Side-chain swaps in a nanobody against UPF0250 protein HMPREF9465_00657

The target is UPF0250 protein HMPREF9465_00657 from Betaproteobacteria: MNDNSKPQPDDLTPVMVFPMLNFPIKIMGLNQPEFPVAISELASGHFADFDKGTMTTALSKTGKYLALSIMVNAQSQEQLDNFYRALTAHPMVKVAL

The starting nanobody, numbered sequentially along its chain, is: QVQLQESGGGLVQAGGSLRLSCAAAGRTSINDKWGWFRQAPGKEREFVGTMFWDEFGAYYADSVKGRFIISRDNAKNTVYLQMNSLKPEDTAVYYCAASASEKDDDDDEFYWGQGTQVTVSS

All structures and binding changes described here come from computation, and none has been measured.

What happens on swapping the binder's threonine 50 to tyrosine, in CDR2? Predicted affinity is lower, so the starting design remains the running best. Thr50 rests against the target's Tyr84, whereas the mutant cannot be placed reliably on the target. A large aromatic ring may not fit the space that the small threonine occupies.

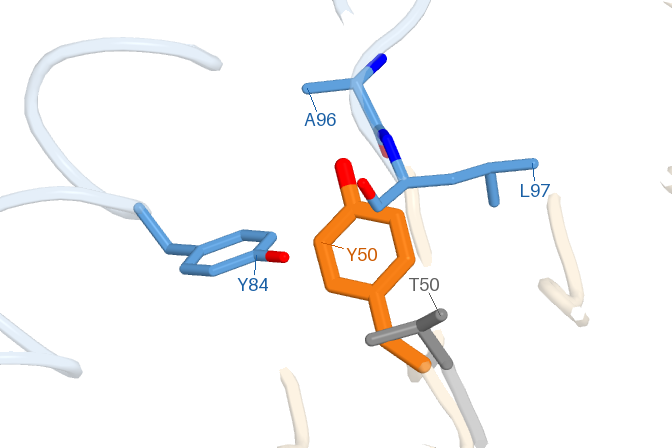
Threonine 50 to tyrosine, overlaid on the earlier pose, with the old side chain gray, the new one orange and target residues Tyr84, Ala96 and Leu97 blue. Throughout, dashed lines are the polar contacts of just the one model drawn; the text goes by what most predictions agree on, which may be fewer bonds.

How does the binder fare with tyrosine 59 to arginine in CDR2 and alanine 97 to glutamate in CDR3? Computed binding goes down. Tyr59 lies against target Asp81 and Tyr84, and the binder's Ala97 grazes target Leu97. The mutant has no dependable binding geometry. Either new charge could be costly to bury, but their effects cannot be separated.

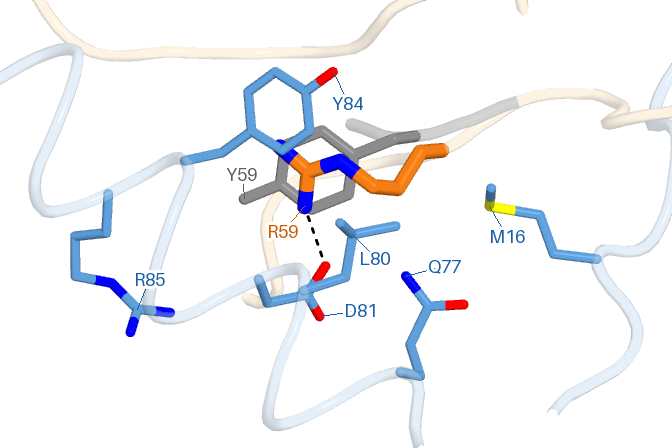
Tyrosine 59 to arginine, with target residues including Asp81, Tyr84 and Arg85.

What comes of changing aspartate 105 to serine in the binder's CDR3? Predicted affinity is about the same, and the swap is not kept. The binder shifts on the target, but neither side chain makes a lasting contact, which probably explains why removing this charge matters little.

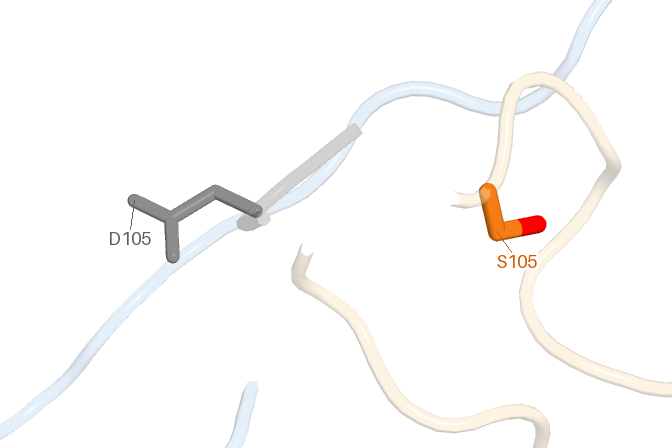
Aspartate 105 to serine, overlaid on the new pose, with no target residue near enough to draw.

In CDR1, what is the effect of lysine 33 to asparagine? The modelled interface deteriorates. The binder's Lys33 hydrogen-bonds to target Tyr84 and to the backbone of target Pro24 and Leu97, and also leans on Leu97. With asparagine, the binder's placement becomes uncertain. A short, neutral amide probably cannot reach the same partners.

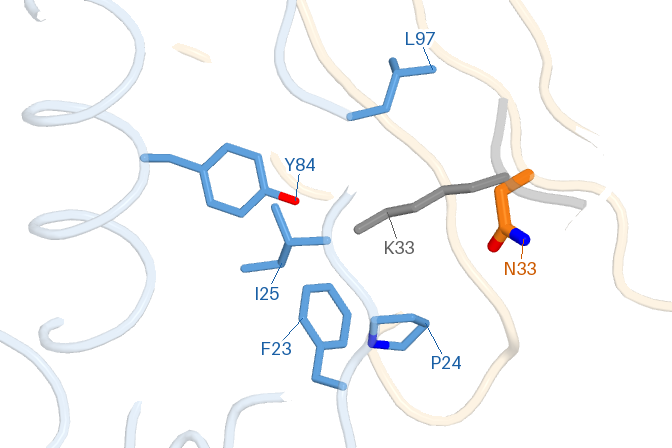
Lysine 33 to asparagine on the earlier pose, near target Pro24, Tyr84 and Leu97.

And glycine 35 to leucine, in the same loop? This swap is predicted to diminish binding. The binder's Gly35 only brushes target Leu97, and the mutant finds no convincing position. Leucine could in principle add nonpolar contact, but there may be too little room for it.

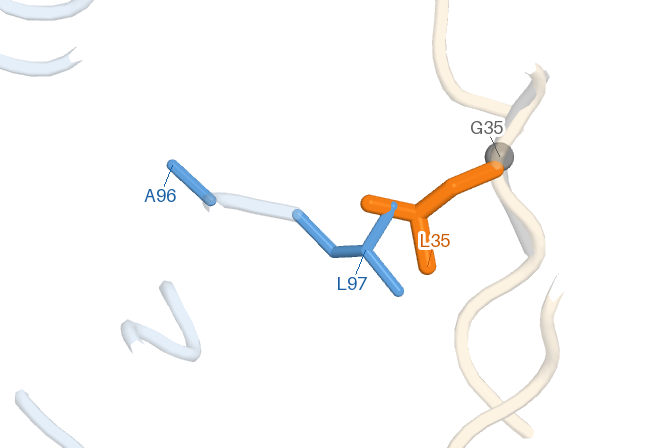
Glycine 35 to leucine on the earlier pose, beside target Ala96 and Leu97.

What does phenylalanine 110 to isoleucine do in the binder's CDR3? Computed binding holds roughly steady, and phenylalanine stays. Its ring spreads over target Lys26, Ile27, Met28, Val95 and Leu97, of which isoleucine keeps only Leu97. Elsewhere, the binder's Tyr59 gains contact with target Gln77. That may compensate in part, though the contacts do not fully explain the tolerance.

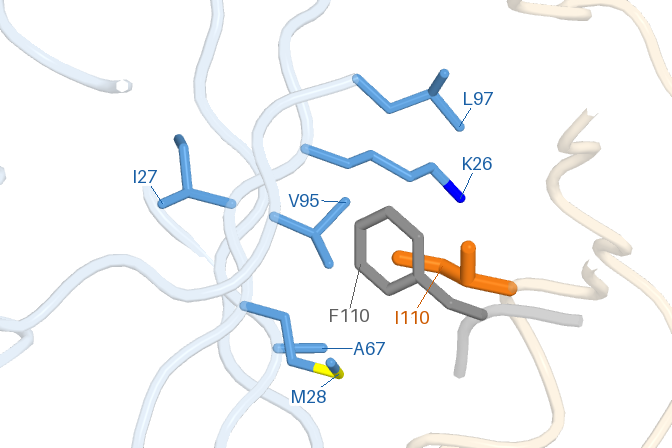
Phenylalanine 110 to isoleucine, among target Lys26, Met28, Val95 and Leu97.

How does phenylalanine 110 to methionine compare with the running best? Predicted affinity is lower. The binder no longer settles into a clear position, so nothing can be seen to replace the ring's contacts around target Met28 and Val95. Since isoleucine is tolerated, hydrophobicity alone seems insufficient, and methionine's greater flexibility may count against it.

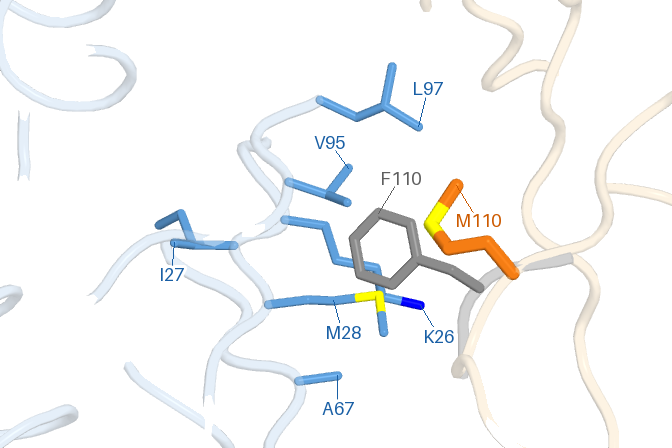
Phenylalanine 110 to methionine, with target Lys26, Ile27, Met28, Val95 and Leu97.

What if the binder combines tyrosine 59 to methionine with phenylalanine 110 to tryptophan? Computed binding goes down. One swap removes the ring beside target Asp81 and Tyr84, while the other enlarges the ring beside target Met28 and Val95. The mutant's docking is uncertain, and lost packing, crowding or both could be responsible.

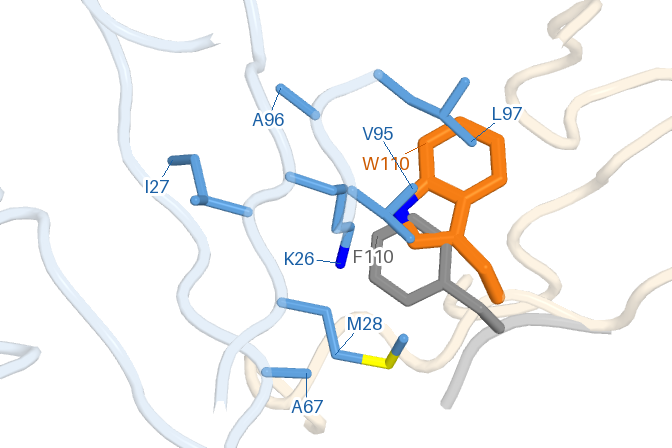
Phenylalanine 110 to tryptophan on the earlier pose, near target Met28, Val95 and Leu97.

Back in the binder's CDR1, what follows from glycine 35 to isoleucine? The modelled interface deteriorates. Glycine's faint contact with target Leu97 gives way to a complex with no reliable arrangement. Leucine and isoleucine branch differently yet share an outcome, which suggests that bulk itself is the difficulty.

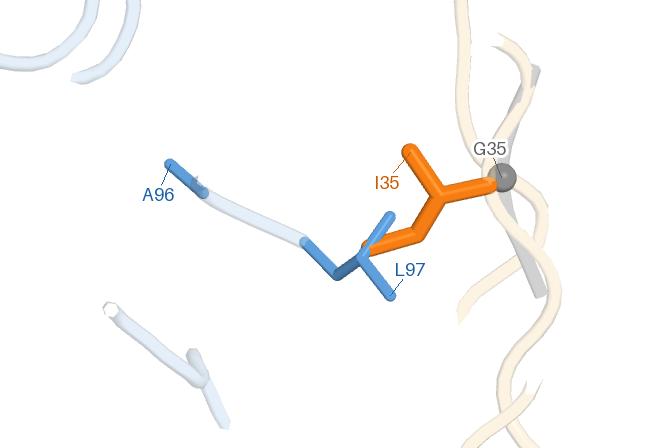
Glycine 35 to isoleucine on the earlier pose, next to target Ala96 and Leu97.

How do threonine 50 to glycine and tyrosine 59 to phenylalanine act together in CDR2? The pair is predicted to diminish binding. Both original binder residues touch target Tyr84, and the mutant cannot be positioned with confidence. It lacks both the threonine side chain and the tyrosine hydroxyl, so neither loss can be blamed alone.

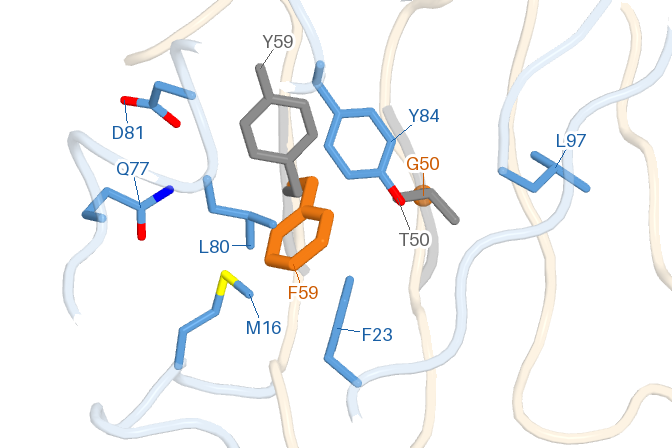
Threonine 50 to glycine and tyrosine 59 to phenylalanine on the earlier pose, with target Asp81, Tyr84 and Leu97.

What about phenylalanine 56 to glycine in CDR2 with aspartate 107 to isoleucine in CDR3? Predicted affinity is much higher, and this mutant becomes the running best. The binder's Phe56 lies against target Met20, Phe23 and Pro24, whereas Gly56 only skims target Val15. Binder Asp107 has no stable partner, but Ile107 settles against target Leu59, Ser60 and Lys61.

The binder also shifts. Its Asp32 gains a salt bridge with target Lys26 and its Tyr59 reaches target Phe23, while its Asp62 and Lys65 lose their salt bridges to target Arg85 and Asp81, respectively. Glycine may let CDR2 reseat while isoleucine supplies useful nonpolar surface, but neither swap is tested alone.

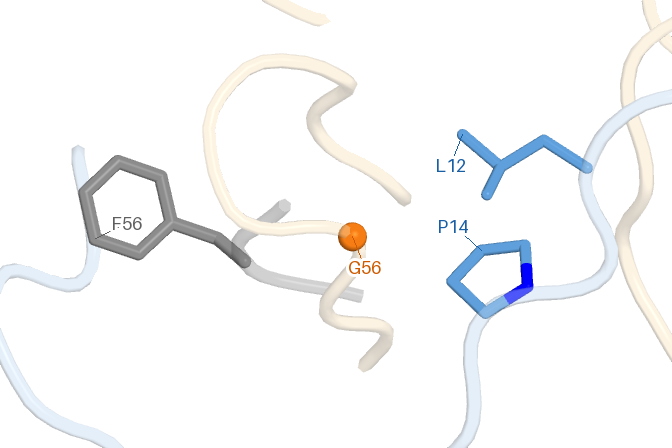
Phenylalanine 56 to glycine, overlaid on the new pose, with target Leu12 and Pro14.

On this new background, what does lysine 33 to asparagine do? Computed binding goes down sharply. In the running best, Lys33 still hydrogen-bonds to the target backbone at Pro24 and Leu97, while the mutant has no well-defined placement. A loss on both backgrounds suggests that lysine's reach to those backbone groups anchors the binder.

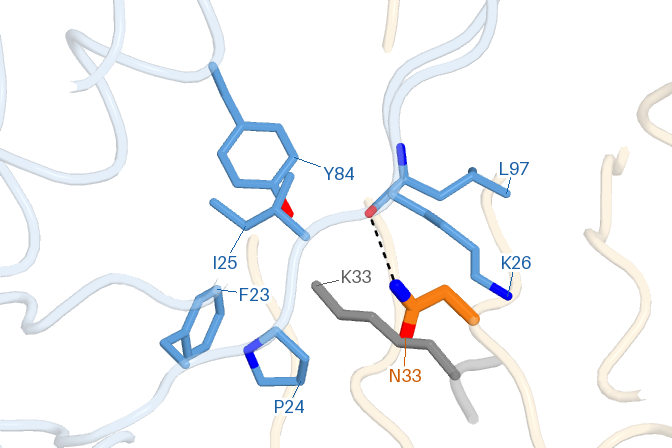
Lysine 33 to asparagine, among target Phe23, Pro24, Lys26, Tyr84 and Leu97.

What results from glycine 57 to glutamate in the binder's CDR2? The modelled interface improves, and the swap joins the running best. Gly57 lightly touches target Val15, while Glu57 has no persistent target contact. Elsewhere, the binder's framework residue Arg45 gains a hydrogen bond to the backbone of target Thr88. The benefit may be indirect, as the local contacts do not explain it.

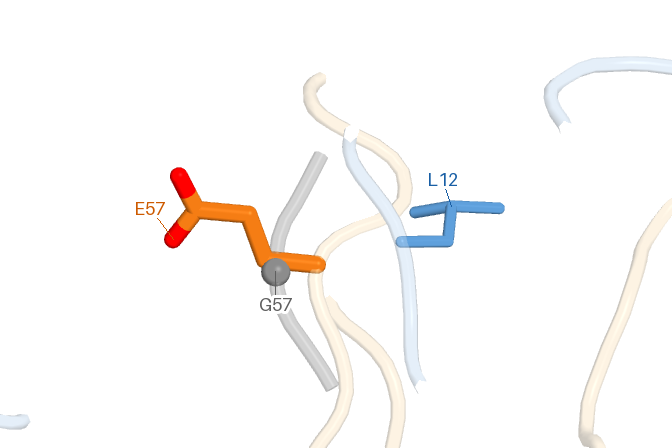
Glycine 57 to glutamate, overlaid on the new pose, with target Leu12.

How does the binder respond to threonine 50 to leucine? Predicted affinity is far lower. Thr50 now sits against target Leu97, so leucine might seem a natural partner, yet the mutant yields no trustworthy docking. Together with the tyrosine result, this points to a space too tight for larger side chains.

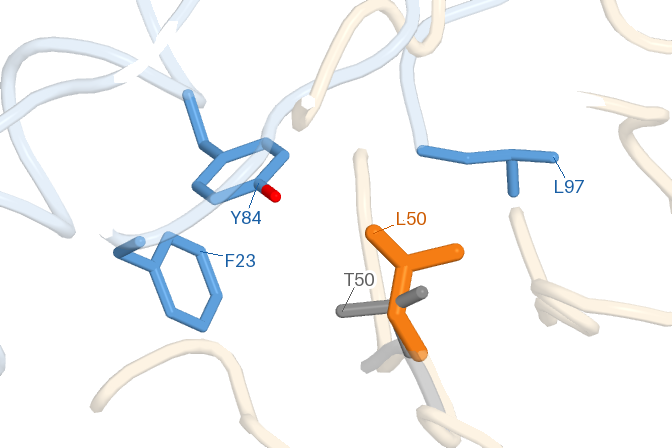
Threonine 50 to leucine on the earlier pose, near target Phe23, Tyr84 and Leu97.

What is the effect of adding a hydroxyl, by swapping the binder's phenylalanine 110 to tyrosine? The modelled interface deteriorates badly. Phe110 nestles among target Lys26, Met28, Ala67, Val95 and Leu97, but the mutant docks differently, with its Tyr110 against target Tyr84. The largely nonpolar site probably has no room or hydrogen-bond partner for the hydroxyl.

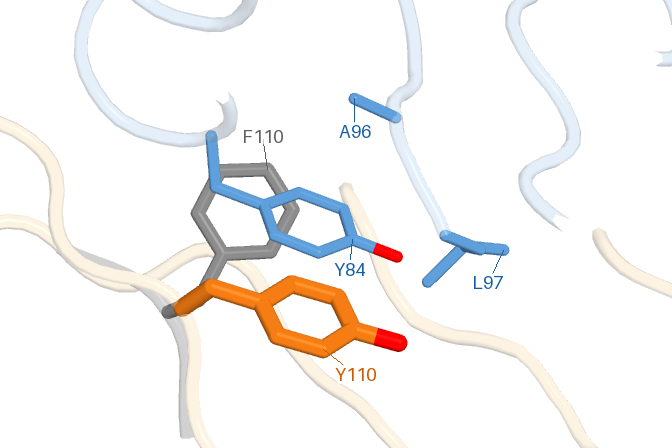
Phenylalanine 110 to tyrosine, overlaid on the new pose, with target Tyr84, Ala96 and Leu97.

Where does tyrosine 59 to leucine leave the binder? It is predicted to diminish binding greatly. Tyr59 by now contacts target Met16, Phe23, Leu80, Asp81 and Tyr84, and hydrogen-bonds to both the side chain and backbone of Asp81. The mutant adopts another orientation, in which its Leu59 merely grazes target Ala67. This site appears to need a broad ring together with hydrogen bonding, and leucine's side chain offers neither.

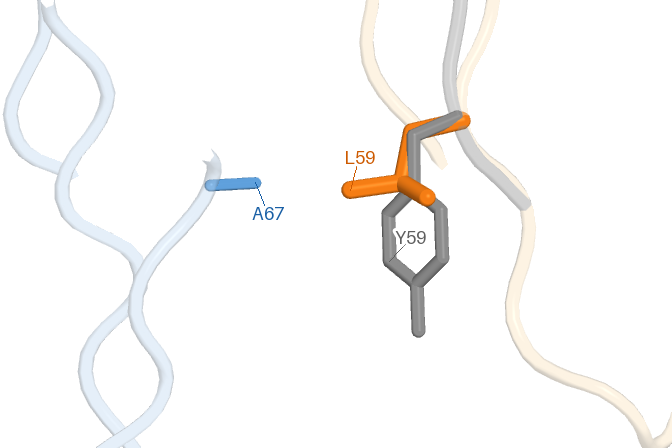
Tyrosine 59 to leucine, overlaid on the new pose, with target Ala67.

What happens with serine 99 to isoleucine in the binder's CDR3? Computed binding goes up, making this mutant the running best. Ser99 scarcely reaches target Lys26 and Leu97, whereas Ile99 presses against both and against target Met28 and Val95. A branched hydrocarbon plausibly fills a nonpolar gap that the small, polar serine leaves open.

Elsewhere, binder Phe37, Trp53 and Phe110 gain contacts with target Thr88, Pro24 and Tyr65, respectively. The predicted gain comes even though binder Asp32 loses its salt bridge to target Lys26 and binder Arg45 loses its hydrogen bonds to the target backbone.

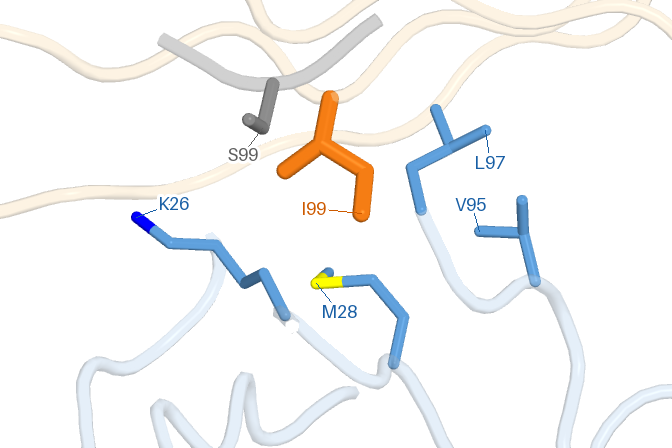
Serine 99 to isoleucine, among target Lys26, Met28, Val95 and Leu97.

Further along CDR3, how does aspartate 106 to methionine fare? Predicted affinity is essentially unchanged, so aspartate stays. Either side chain only brushes target Ala58 and Leu59. The mutant also loses binder Trp53's contact with target Pro24 and binder Ser101's hydrogen bond to target Lys26. Extra hydrophobicity seems to offer little at the rim of the interface.

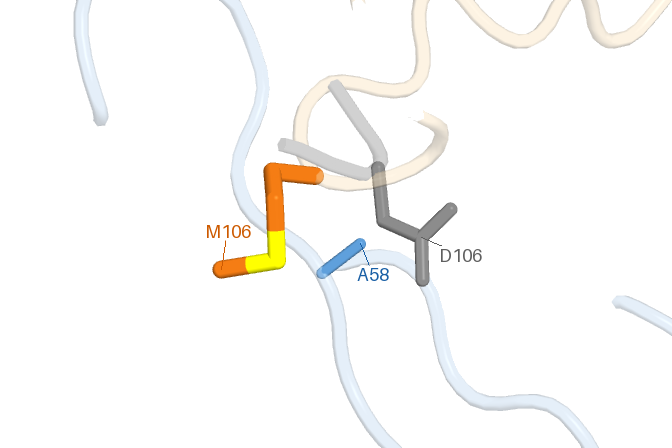
Aspartate 106 to methionine, beside target Ala58.

What does the binder make of phenylalanine 110 to glycine? Computed binding goes down, and the swap is dropped. Phe110 now rests against target Met28, Tyr65, Lys94 and Val95, while glycine retains only a trace of contact with Met28. Binder Glu109 also stops packing against target Ser60 and Lys61, and binder Ser101 loses its hydrogen bond to target Lys26. The ring may therefore support the surrounding loop as well as cover the target.

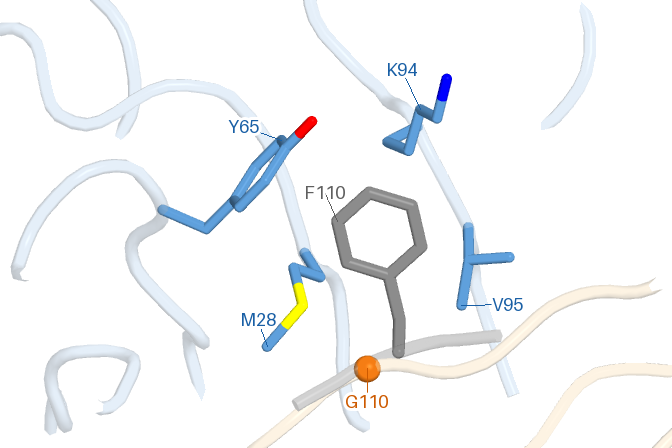
Phenylalanine 110 to glycine, with target Met28, Tyr65, Lys94 and Val95.

The best design overall carries phenylalanine 56 to glycine, glycine 57 to glutamate, serine 99 to isoleucine and aspartate 107 to isoleucine. Its predicted affinity is much higher than that of the starting nanobody, and its interface is modelled with confidence.

Its sequence is: QVQLQESGGGLVQAGGSLRLSCAAAGRTSINDKWGWFRQAPGKEREFVGTMFWDEGEAYYADSVKGRFIISRDNAKNTVYLQMNSLKPEDTAVYYCAAIASEKDDDIDEFYWGQGTQVTVSS

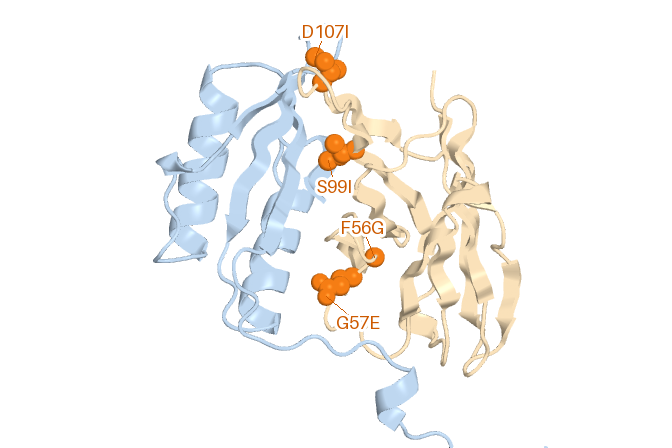
The whole final complex, with the target pale blue, the binder pale orange and the side chains that differ from the start as orange spheres.

The predictions favor a binder that covers the target's nonpolar patch of Met28, Val95 and Leu97 with well-fitted hydrophobic side chains. Isoleucine suits binder position 99 and phenylalanine suits 110, with framework Phe37 and Trp112 alongside. Isoleucine is tolerated at 110 in the starting design, whereas methionine, tyrosine and glycine are disfavored where tried.

They also favor keeping the binder's Lys33, which reaches the target backbone at Pro24 and Leu97, and its Tyr59, which combines packing near target Phe23 and Tyr84 with hydrogen bonds to target Gln77 and Asp81. In the final model, binder Asp108 adds a salt bridge to target Lys26. Binder Gly56 and Ile107 are favored as a pair, the isoleucine lying against target Ser60 and Lys61, and binder Glu57 helps for reasons that remain unclear.

Swaps at the peripheral binder positions 105 and 106 make little predicted difference. The changes to avoid, by these predictions, are adding bulk at binder positions 35 and 50, shortening Lys33, replacing Tyr59, and putting a hydroxyl on Phe110 or removing its side chain.